# Changing a nanobody against a nuclease A inhibitor

The target is a nuclease A inhibitor family protein from Nostocaceae.

Target sequence: MAHQTNDSLVESLKQATEGIVYTSESDYPFEVIHWQTNGEPITAETIIKKAGTQKDIAVEVIDFSEFFNPEIPDPDWYGTQEKAEAARYKKLMEIFRHNLSNIQVYRLGEIEVDIYILGQSGNGDIIGLSTKSIET

Starting nanobody, numbered sequentially along the chain: QVQLVESGGGLVQPGRSLRLSCAASGYTISNSILAWYRQAPGKQRELVASITPDGTGNYADSVKGRFTISRDNGKNTVYLQMNSLKPEDTAVYYCNVLYQNYWGQGTQVTVSS

In silico complex, binder last:
Amino acid sequence: MAHQTNDSLVESLKQATEGIVYTSESDYPFEVIHWQTNGEPITAETIIKKAGTQKDIAVEVIDFSEFFNPEIPDPDWYGTQEKAEAARYKKLMEIFRHNLSNIQVYRLGEIEVDIYILGQSGNGDIIGLSTKSIET
Amino acid sequence: QVQLVESGGGLVQPGRSLRLSCAASGYTISNSILAWYRQAPGKQRELVASITPDGTGNYADSVKGRFTISRDNGKNTVYLQMNSLKPEDTAVYYCNVLYQNYWGQGTQVTVSS
Repeated sequence: MAHQTNDSLVESLKQATEGIVYTSESDYPFEVIHWQTNGEPITAETIIKKAGTQKDIAVEVIDFSEFFNPEIPDPDWYGTQEKAEAARYKKLMEIFRHNLSNIQVYRLGEIEVDIYILGQSGNGDIIGLSTKSIET
Repeated sequence: QVQLVESGGGLVQPGRSLRLSCAASGYTISNSILAWYRQAPGKQRELVASITPDGTGNYADSVKGRFTISRDNGKNTVYLQMNSLKPEDTAVYYCNVLYQNYWGQGTQVTVSS
């Protein structure tokens, strides 16, 4: 499958997350991230700088598969709403897998947790999603 | 923190019934598709039933006609009524929001004579 341009990729992510929230103690929408870099690697330092957050914030890194976890196969007995939900998650995962490399999930903070799901595009830009989790 | 607490399991004879409950806290289930899963020893966790926000239930063939999923949004709780239990229903049962990675300890159901 051919790679998308960065603008097309950003639009695809916007469409794929439209109306979706990340659910924690509060619901937050996904925001699309596009940071134009000259191949700068995805690190806690890069994210802290780009997000404008404090240097000493708590940082946790998790695997992409742990954040979106469709390990359990979709059953053939799904109804219409279940099939639509499955298709949304599959599309989002495919956008990441086909267009981005070195995909990582960063969690910044403790009670109000900023979450960044990021990968690198073909030209080295950092692209992905951000959202928030409330974890008291 | 999001927590899902499953309860209502136990040891029962074949042909008997159990009602499982799943109480959610730190999360409001009203707009979510909820599901019951089960995991037998040495096997992968499998979906057995789902319920849409408007109350439409769907079921695996192995439990269809015997199990009924329901929800009480006011109590933030999902239920699984399990009738005509069989030994092959023996498993730890879990509830979850579809495609979310929040897992409680589950509740053990053992069907044995």

All structures, and all verdicts on whether a change strengthens, weakens or maintains binding, are computed rather than measured.

## Y27W, I51N, N58L and Y99S

Q: Do these changes improve complementarity with the target?

A: No, predicted binding is far worse, and the variant cannot be placed reliably. Originally, binder N58 hydrogen-bonds to target E82, and binder Y99 lies against target Y78, E85, A86 and Y89. Losing either could hurt, but no change is isolated. The starting design remains the parent sequence, the best so far, from which the next variant is made.

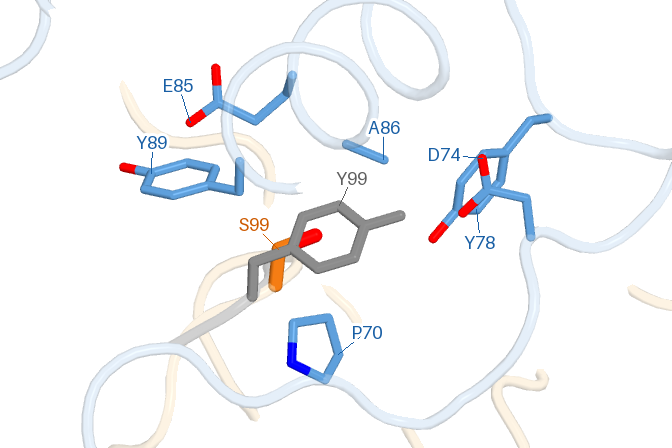
Y99S near target D74, Y78 and Y89, with the old side chain gray, the new one orange and target residues blue. In every panel, a dashed line is a polar contact in that particular model; the text goes by what most predictions agree on, which may be fewer bonds.

## Y27F and N101S

Q: Does this pair leave binding better or worse than in the parent sequence?

A: Neither; predicted binding is about equal. In the binder's CDR1 loop, F27 keeps the contact with target T23 and adds S24. In CDR3, S101 still hydrogen-bonds to the target backbone at E66 and also reaches F67. Both seem adequate substitutes, but neither is kept.

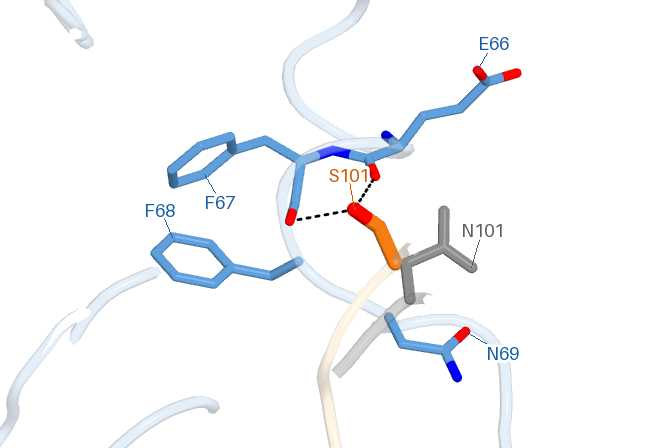
N101S beside target E66, F67 and N69.

## Y99S

Q: How would you characterise the impact of Y99S alone on the bound state?

A: The modelled bound state is destabilised. The binder's tyrosine hydrogen-bonds to target D74 and Y78 and fits against Y78, E85, A86 and Y89. Serine touches only Y89, probably leaving this pocket underfilled. Tyrosine stays.

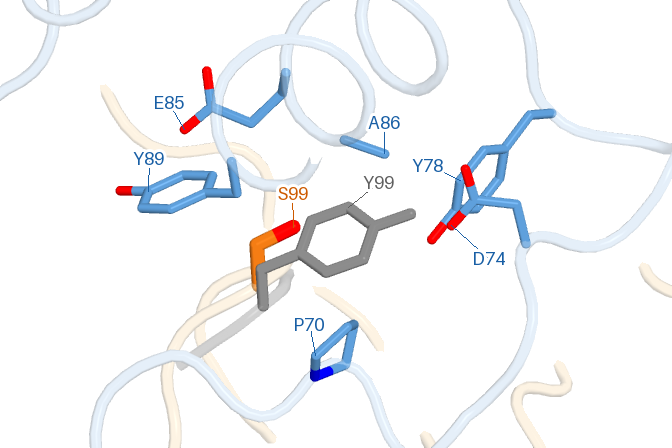
Y99S among target Y78, E85, A86 and Y89.

## Y27W, P53V, D54Q and Y59W

Q: How does this variant compare with the parent sequence?

A: It is predicted to underperform. Binder W27 still meets target T23, and Q54 in CDR2 gains a hydrogen bond to target Q81. However, binder I33 and S50 lose packing against target E82, as does binder L98 against target Y78. That loosening may outweigh the gains, and the set is dropped.

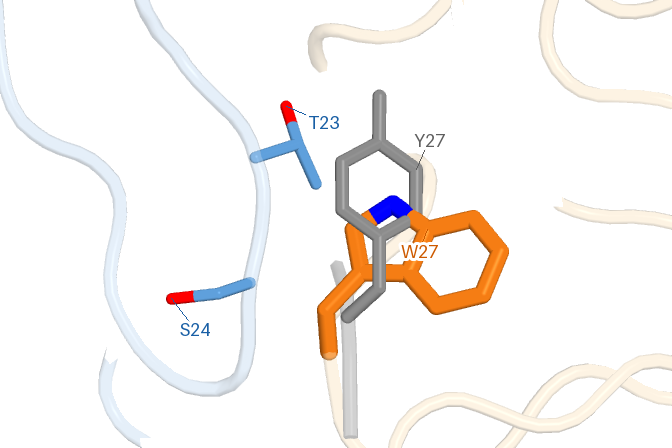
Y27W beside target T23 and S24.

## N101R

Q: Would N101R be considered an affinity-maturing change?

A: No, predicted affinity stays flat. Binder position 101 trades contacts with target E66 and N69 for a salt bridge to E60 and packing against I62. The arginine also approaches positively charged target R107, and binder Q100 loses its bond to target Y89, so gains and costs may cancel. Asparagine stays.

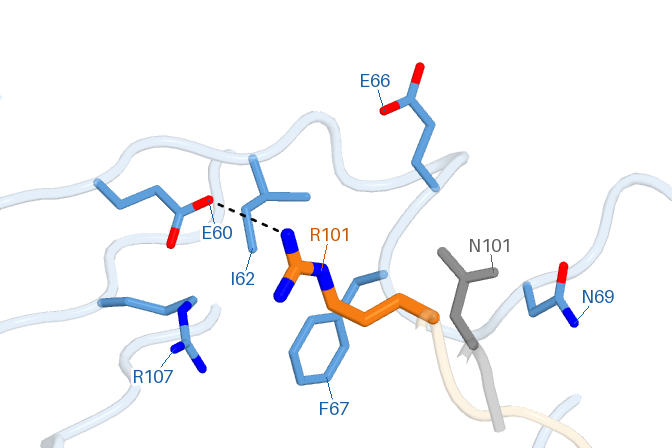
N101R with target E60, I62 and R107.

## D54V and N58K

Q: Do D54V and N58K improve the fit at the interface?

A: No, predicted binding worsens sharply, with no dependable bound arrangement. Binder D54 only grazes target Q81, whereas binder N58 rests on target W77 and hydrogen-bonds to E82. This makes N58K the likelier cause, though it is not tested alone. Both are discarded.

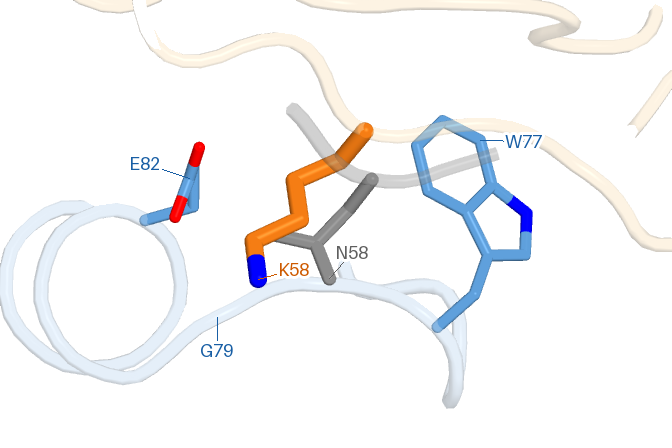
N58K near target W77, G79 and E82.

## T28G

Q: Tell me whether T28G leaves binding better or worse.

A: Better, by prediction. Neither threonine nor glycine at this CDR1 position makes a lasting target contact, so contacts do not explain the gain. Glycine may let the loop adopt a more suitable backbone shape. T28G enters the parent sequence.

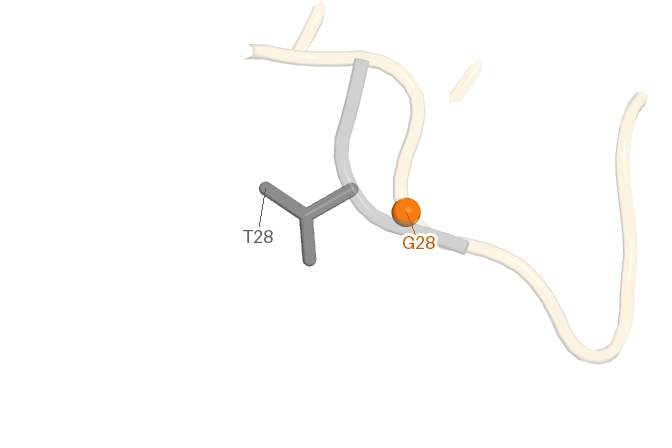
T28G, with no target residue near enough to draw.

## L34M, T52I, Y59M and Y99F

Q: What do these changes do to the bound state?

A: They are predicted to stabilise it. Binder F99 gives up tyrosine's hydrogen bonds but stays against target I72, P73, Y78, E85, A86 and Y89, suggesting that the ring matters more than the hydroxyl. Binder I52 reaches target E82 as well as Q81. Binder M34 has no stable target contact, and M59 only brushes target W77. The credit cannot be divided, and all four are carried forward.

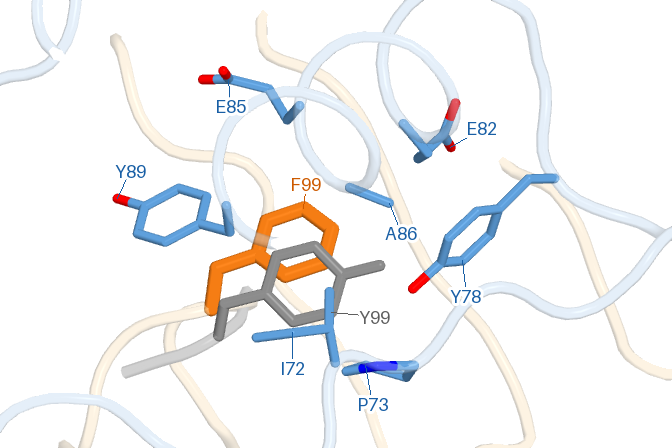
Y99F among target I72, P73, Y78 and Y89.

## S50H

Q: Evaluate S50H: how does it fare against the parent sequence?

A: It is expected to underperform badly. In CDR2, histidine keeps serine's hydrogen bond to target E82 and adds contact with W77 and Y78. Yet binder Q1, V2 and I33 lose contacts with target E25, S24 and E82, respectively. The larger ring may disturb how the nanobody sits. Serine stays.

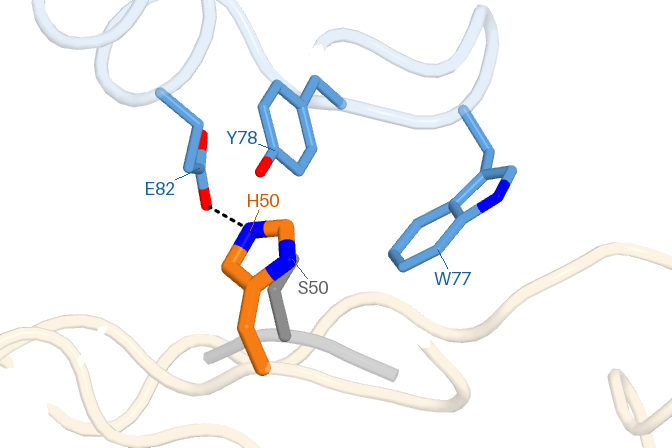
S50H beside target W77, Y78 and E82.

## S50A

Q: Would S50A count as affinity maturation?

A: No, computed affinity is about level. The binder's alanine loses the hydrogen bond to target E82 and touches W77 instead. Taken with histidine, this suggests that small size matters more here than that bond. The parent sequence is unchanged.

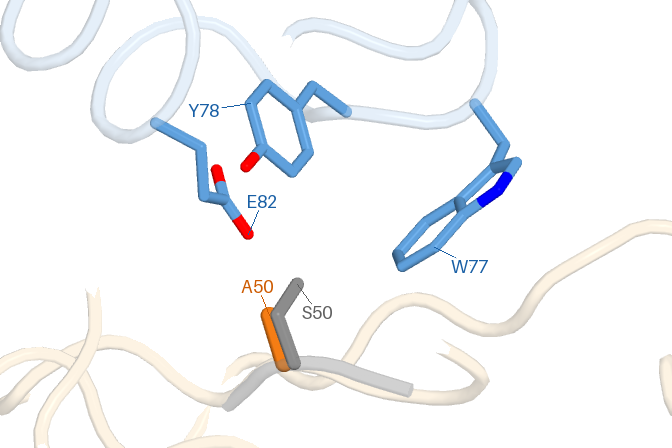
S50A beside target W77, Y78 and E82.

## L98F

Q: Does L98F improve complementarity with the target?

A: No, predicted binding worsens. Leucine in CDR3 touches target Y78, and phenylalanine adds E82 and E85. Its binder neighbour F99, however, loses contact with target P73 and Y78, so the adjacent rings may compete for room. Leucine stays.

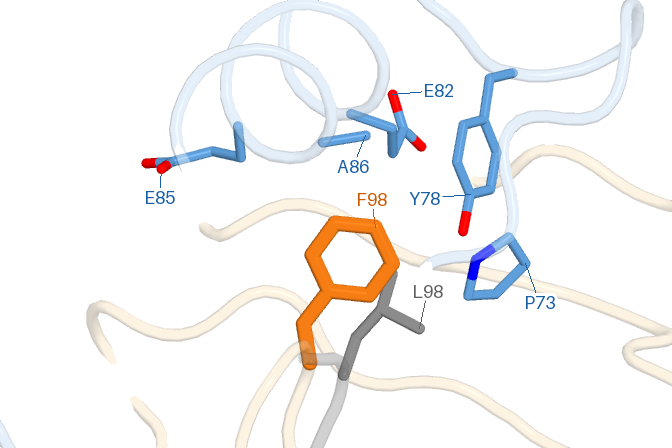
L98F near target P73, Y78, E82 and E85.

## Y27F and S50K

Q: Is binding better or worse with Y27F and S50K?

A: Far worse in the prediction, which yields no trustworthy placement. Y27F, facing target T23, is tolerated in an earlier variant, so suspicion falls on S50K. Lysine could complement the charge of target E82, but is probably too long for serine's space. Neither is kept.

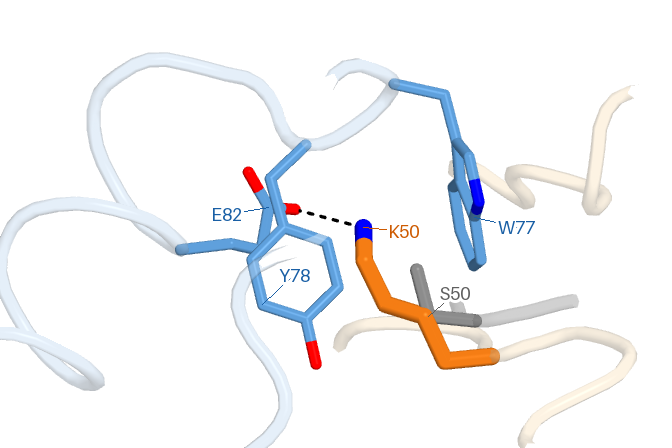
S50K near target W77, Y78 and E82.

## Y27N and M59Y

Q: How would you describe this pair's impact on the bound state?

A: The computed bound state is stabilised. Binder position 27 exchanges ring packing against target T23 for a backbone-to-backbone hydrogen bond with E25. Binder S25 also meets target E25, and binder Q1 moves from there to target S133 and E135, while binder Y102 releases target T23. M59Y restores the original tyrosine, still only skimming target W77. The rearrangement around CDR1 may explain the gain, but neither change is isolated. Both join the parent sequence.

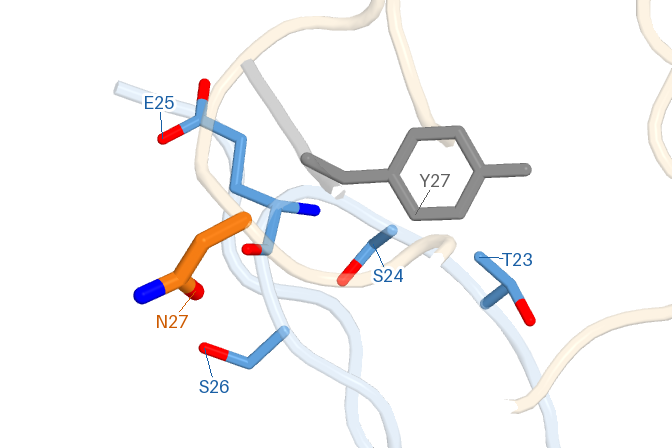
Y27N beside target T23, S24, E25 and S26.

## S50K and N101P

Q: How do S50K and N101P affect the binder relative to the parent sequence?

A: It is predicted to fall far behind, and no convincing complex emerges. Lysine again replaces the small serine facing target E82, while proline removes the side chain that bonds to the backbone of target S65 and constrains CDR3. Either could be responsible, and both are dropped.

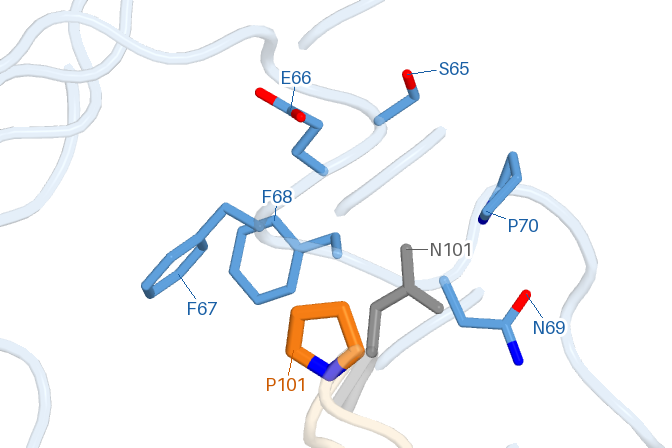
N101P near target S65 and N69, with the variant laid onto the earlier design's pose.

## G28A, S50G, I52V and F99R

Q: Would these changes mature affinity?

A: No, predicted affinity erodes severely, and the binder's placement is uncertain. F99R puts a charge where a ring lay against target I72, P73, Y78 and Y89, a plausible cost. The others alter binder residues that contact target E25, Q81 and E82, and may contribute. None is retained.

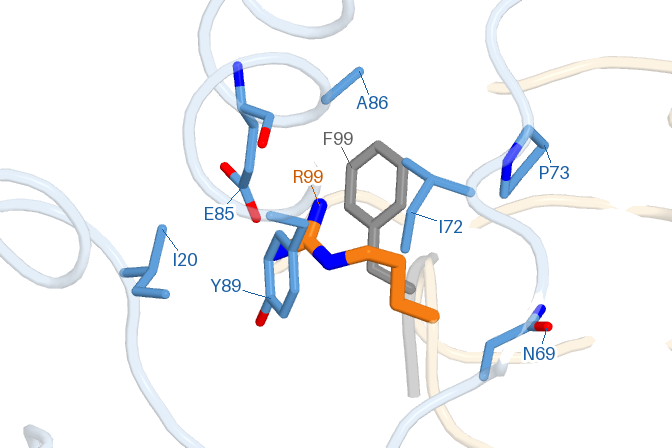
F99R near target I72, P73 and Y89, with the variant laid onto the earlier design's pose.

## G28P

Q: Does G28P make the interface more complementary?

A: No, modelled binding is much worse. In the parent sequence, binder G28 now shares a backbone hydrogen bond with target E25. Proline, which restricts the backbone and has no amide hydrogen, loses it, and binder Q1 and S25 also lose contacts. New contacts from binder N27 to target S26 and D27 apparently cannot compensate. Glycine stays.

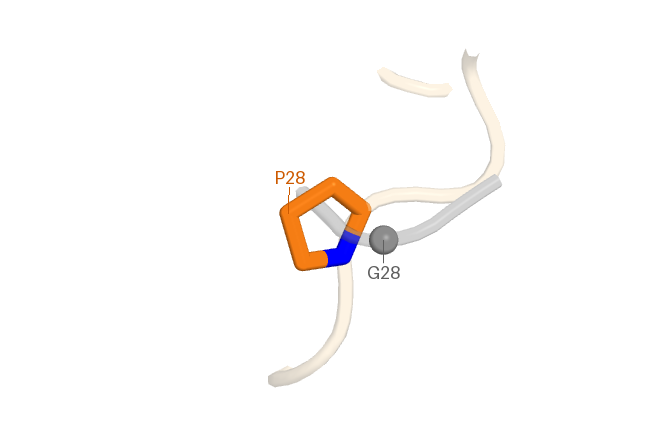
G28P, with the old binder laid onto the new pose and no target residue near enough to draw.

## L98R

Q: Tell me whether L98R makes for better or worse binding.

A: Worse, as computed. The binder's arginine forms a salt bridge with target E85, hydrogen-bonds to T23 and Y89, and touches V21, but leaves Y78. Losing leucine's packing and drawing a charge out of water may cost more than these contacts repay. Leucine stays.

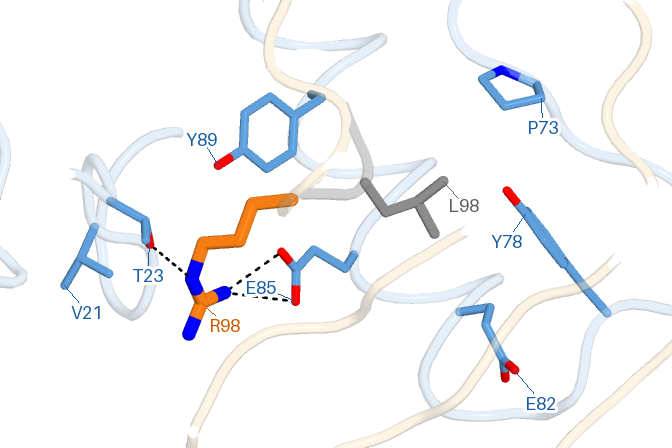
L98R among target V21, T23, Y78 and E85.

## Q100R and N101G

Q: What is the impact of Q100R and N101G on the bound state?

A: It is strongly destabilised in the prediction. Binder R100 keeps glutamine's bond to the backbone of target T23 and adds one to Y22, while binder position 101 exchanges target S65 and N69 for the backbone of F67. The nanobody shifts, and its Q1, V2 and S25 lose contacts with target S133, S24 and E25, respectively. That shift may be the cost, though neither change is isolated. Both are discarded.

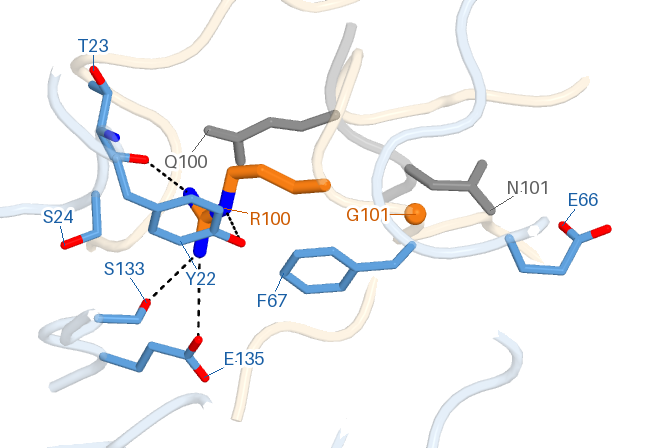
Q100R and N101G near target Y22, T23 and F67.

## The final design

The best design overall carries Y27N, T28G, L34M, T52I and Y99F, and is predicted to bind far better than the start, with a confidently modelled interface.

Final sequence: QVQLVESGGGLVQPGRSLRLSCAASGNGISNSIMAWYRQAPGKQRELVASIIPDGTGNYADSVKGRFTISRDNGKNTVYLQMNSLKPEDTAVYYCNVLFQNYWGQGTQVTVSS

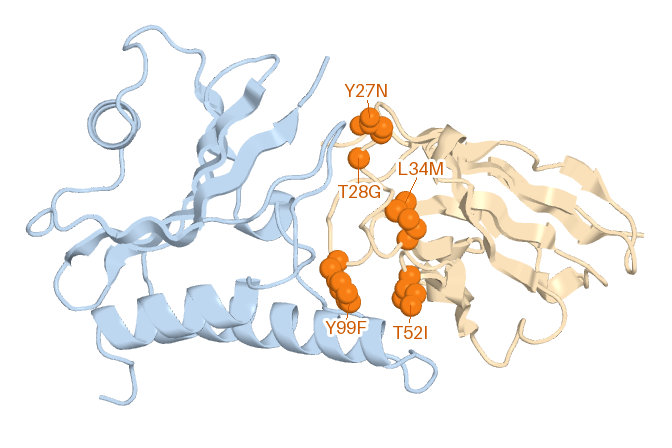
The final complex, with the target pale blue, the binder pale orange and side chains that differ from the start as orange spheres.

## What this target wants from a binder

The predictions favour an aromatic ring at binder position 99, filling the pocket lined by target I72, P73, Y78, E85, A86 and Y89. Phenylalanine suffices, while serine falls short. Beside it, binder L98 does better than phenylalanine or arginine. Polar binder Q100 and N101 bond to the target backbone, although position 101 also tolerates serine or arginine.

Around target W77, Q81 and E82, the favoured binder has a small serine or alanine at 50, isoleucine at 52 and asparagine at 58, though the evidence for the last two comes only from combined changes. Binder I33 and L47, never varied, supply further hydrophobic packing. In CDR1, the predictions favour glycine at 28, which in the final design joins N27 in backbone pairing with target E25.

They argue against bulk at binder position 50, proline at 28, losing the ring at 99, and combining Q100R with N101G. Although this target surface is acidic, no variant that adds lysine or arginine improves predicted binding, so fit appears to matter more than opposite charge.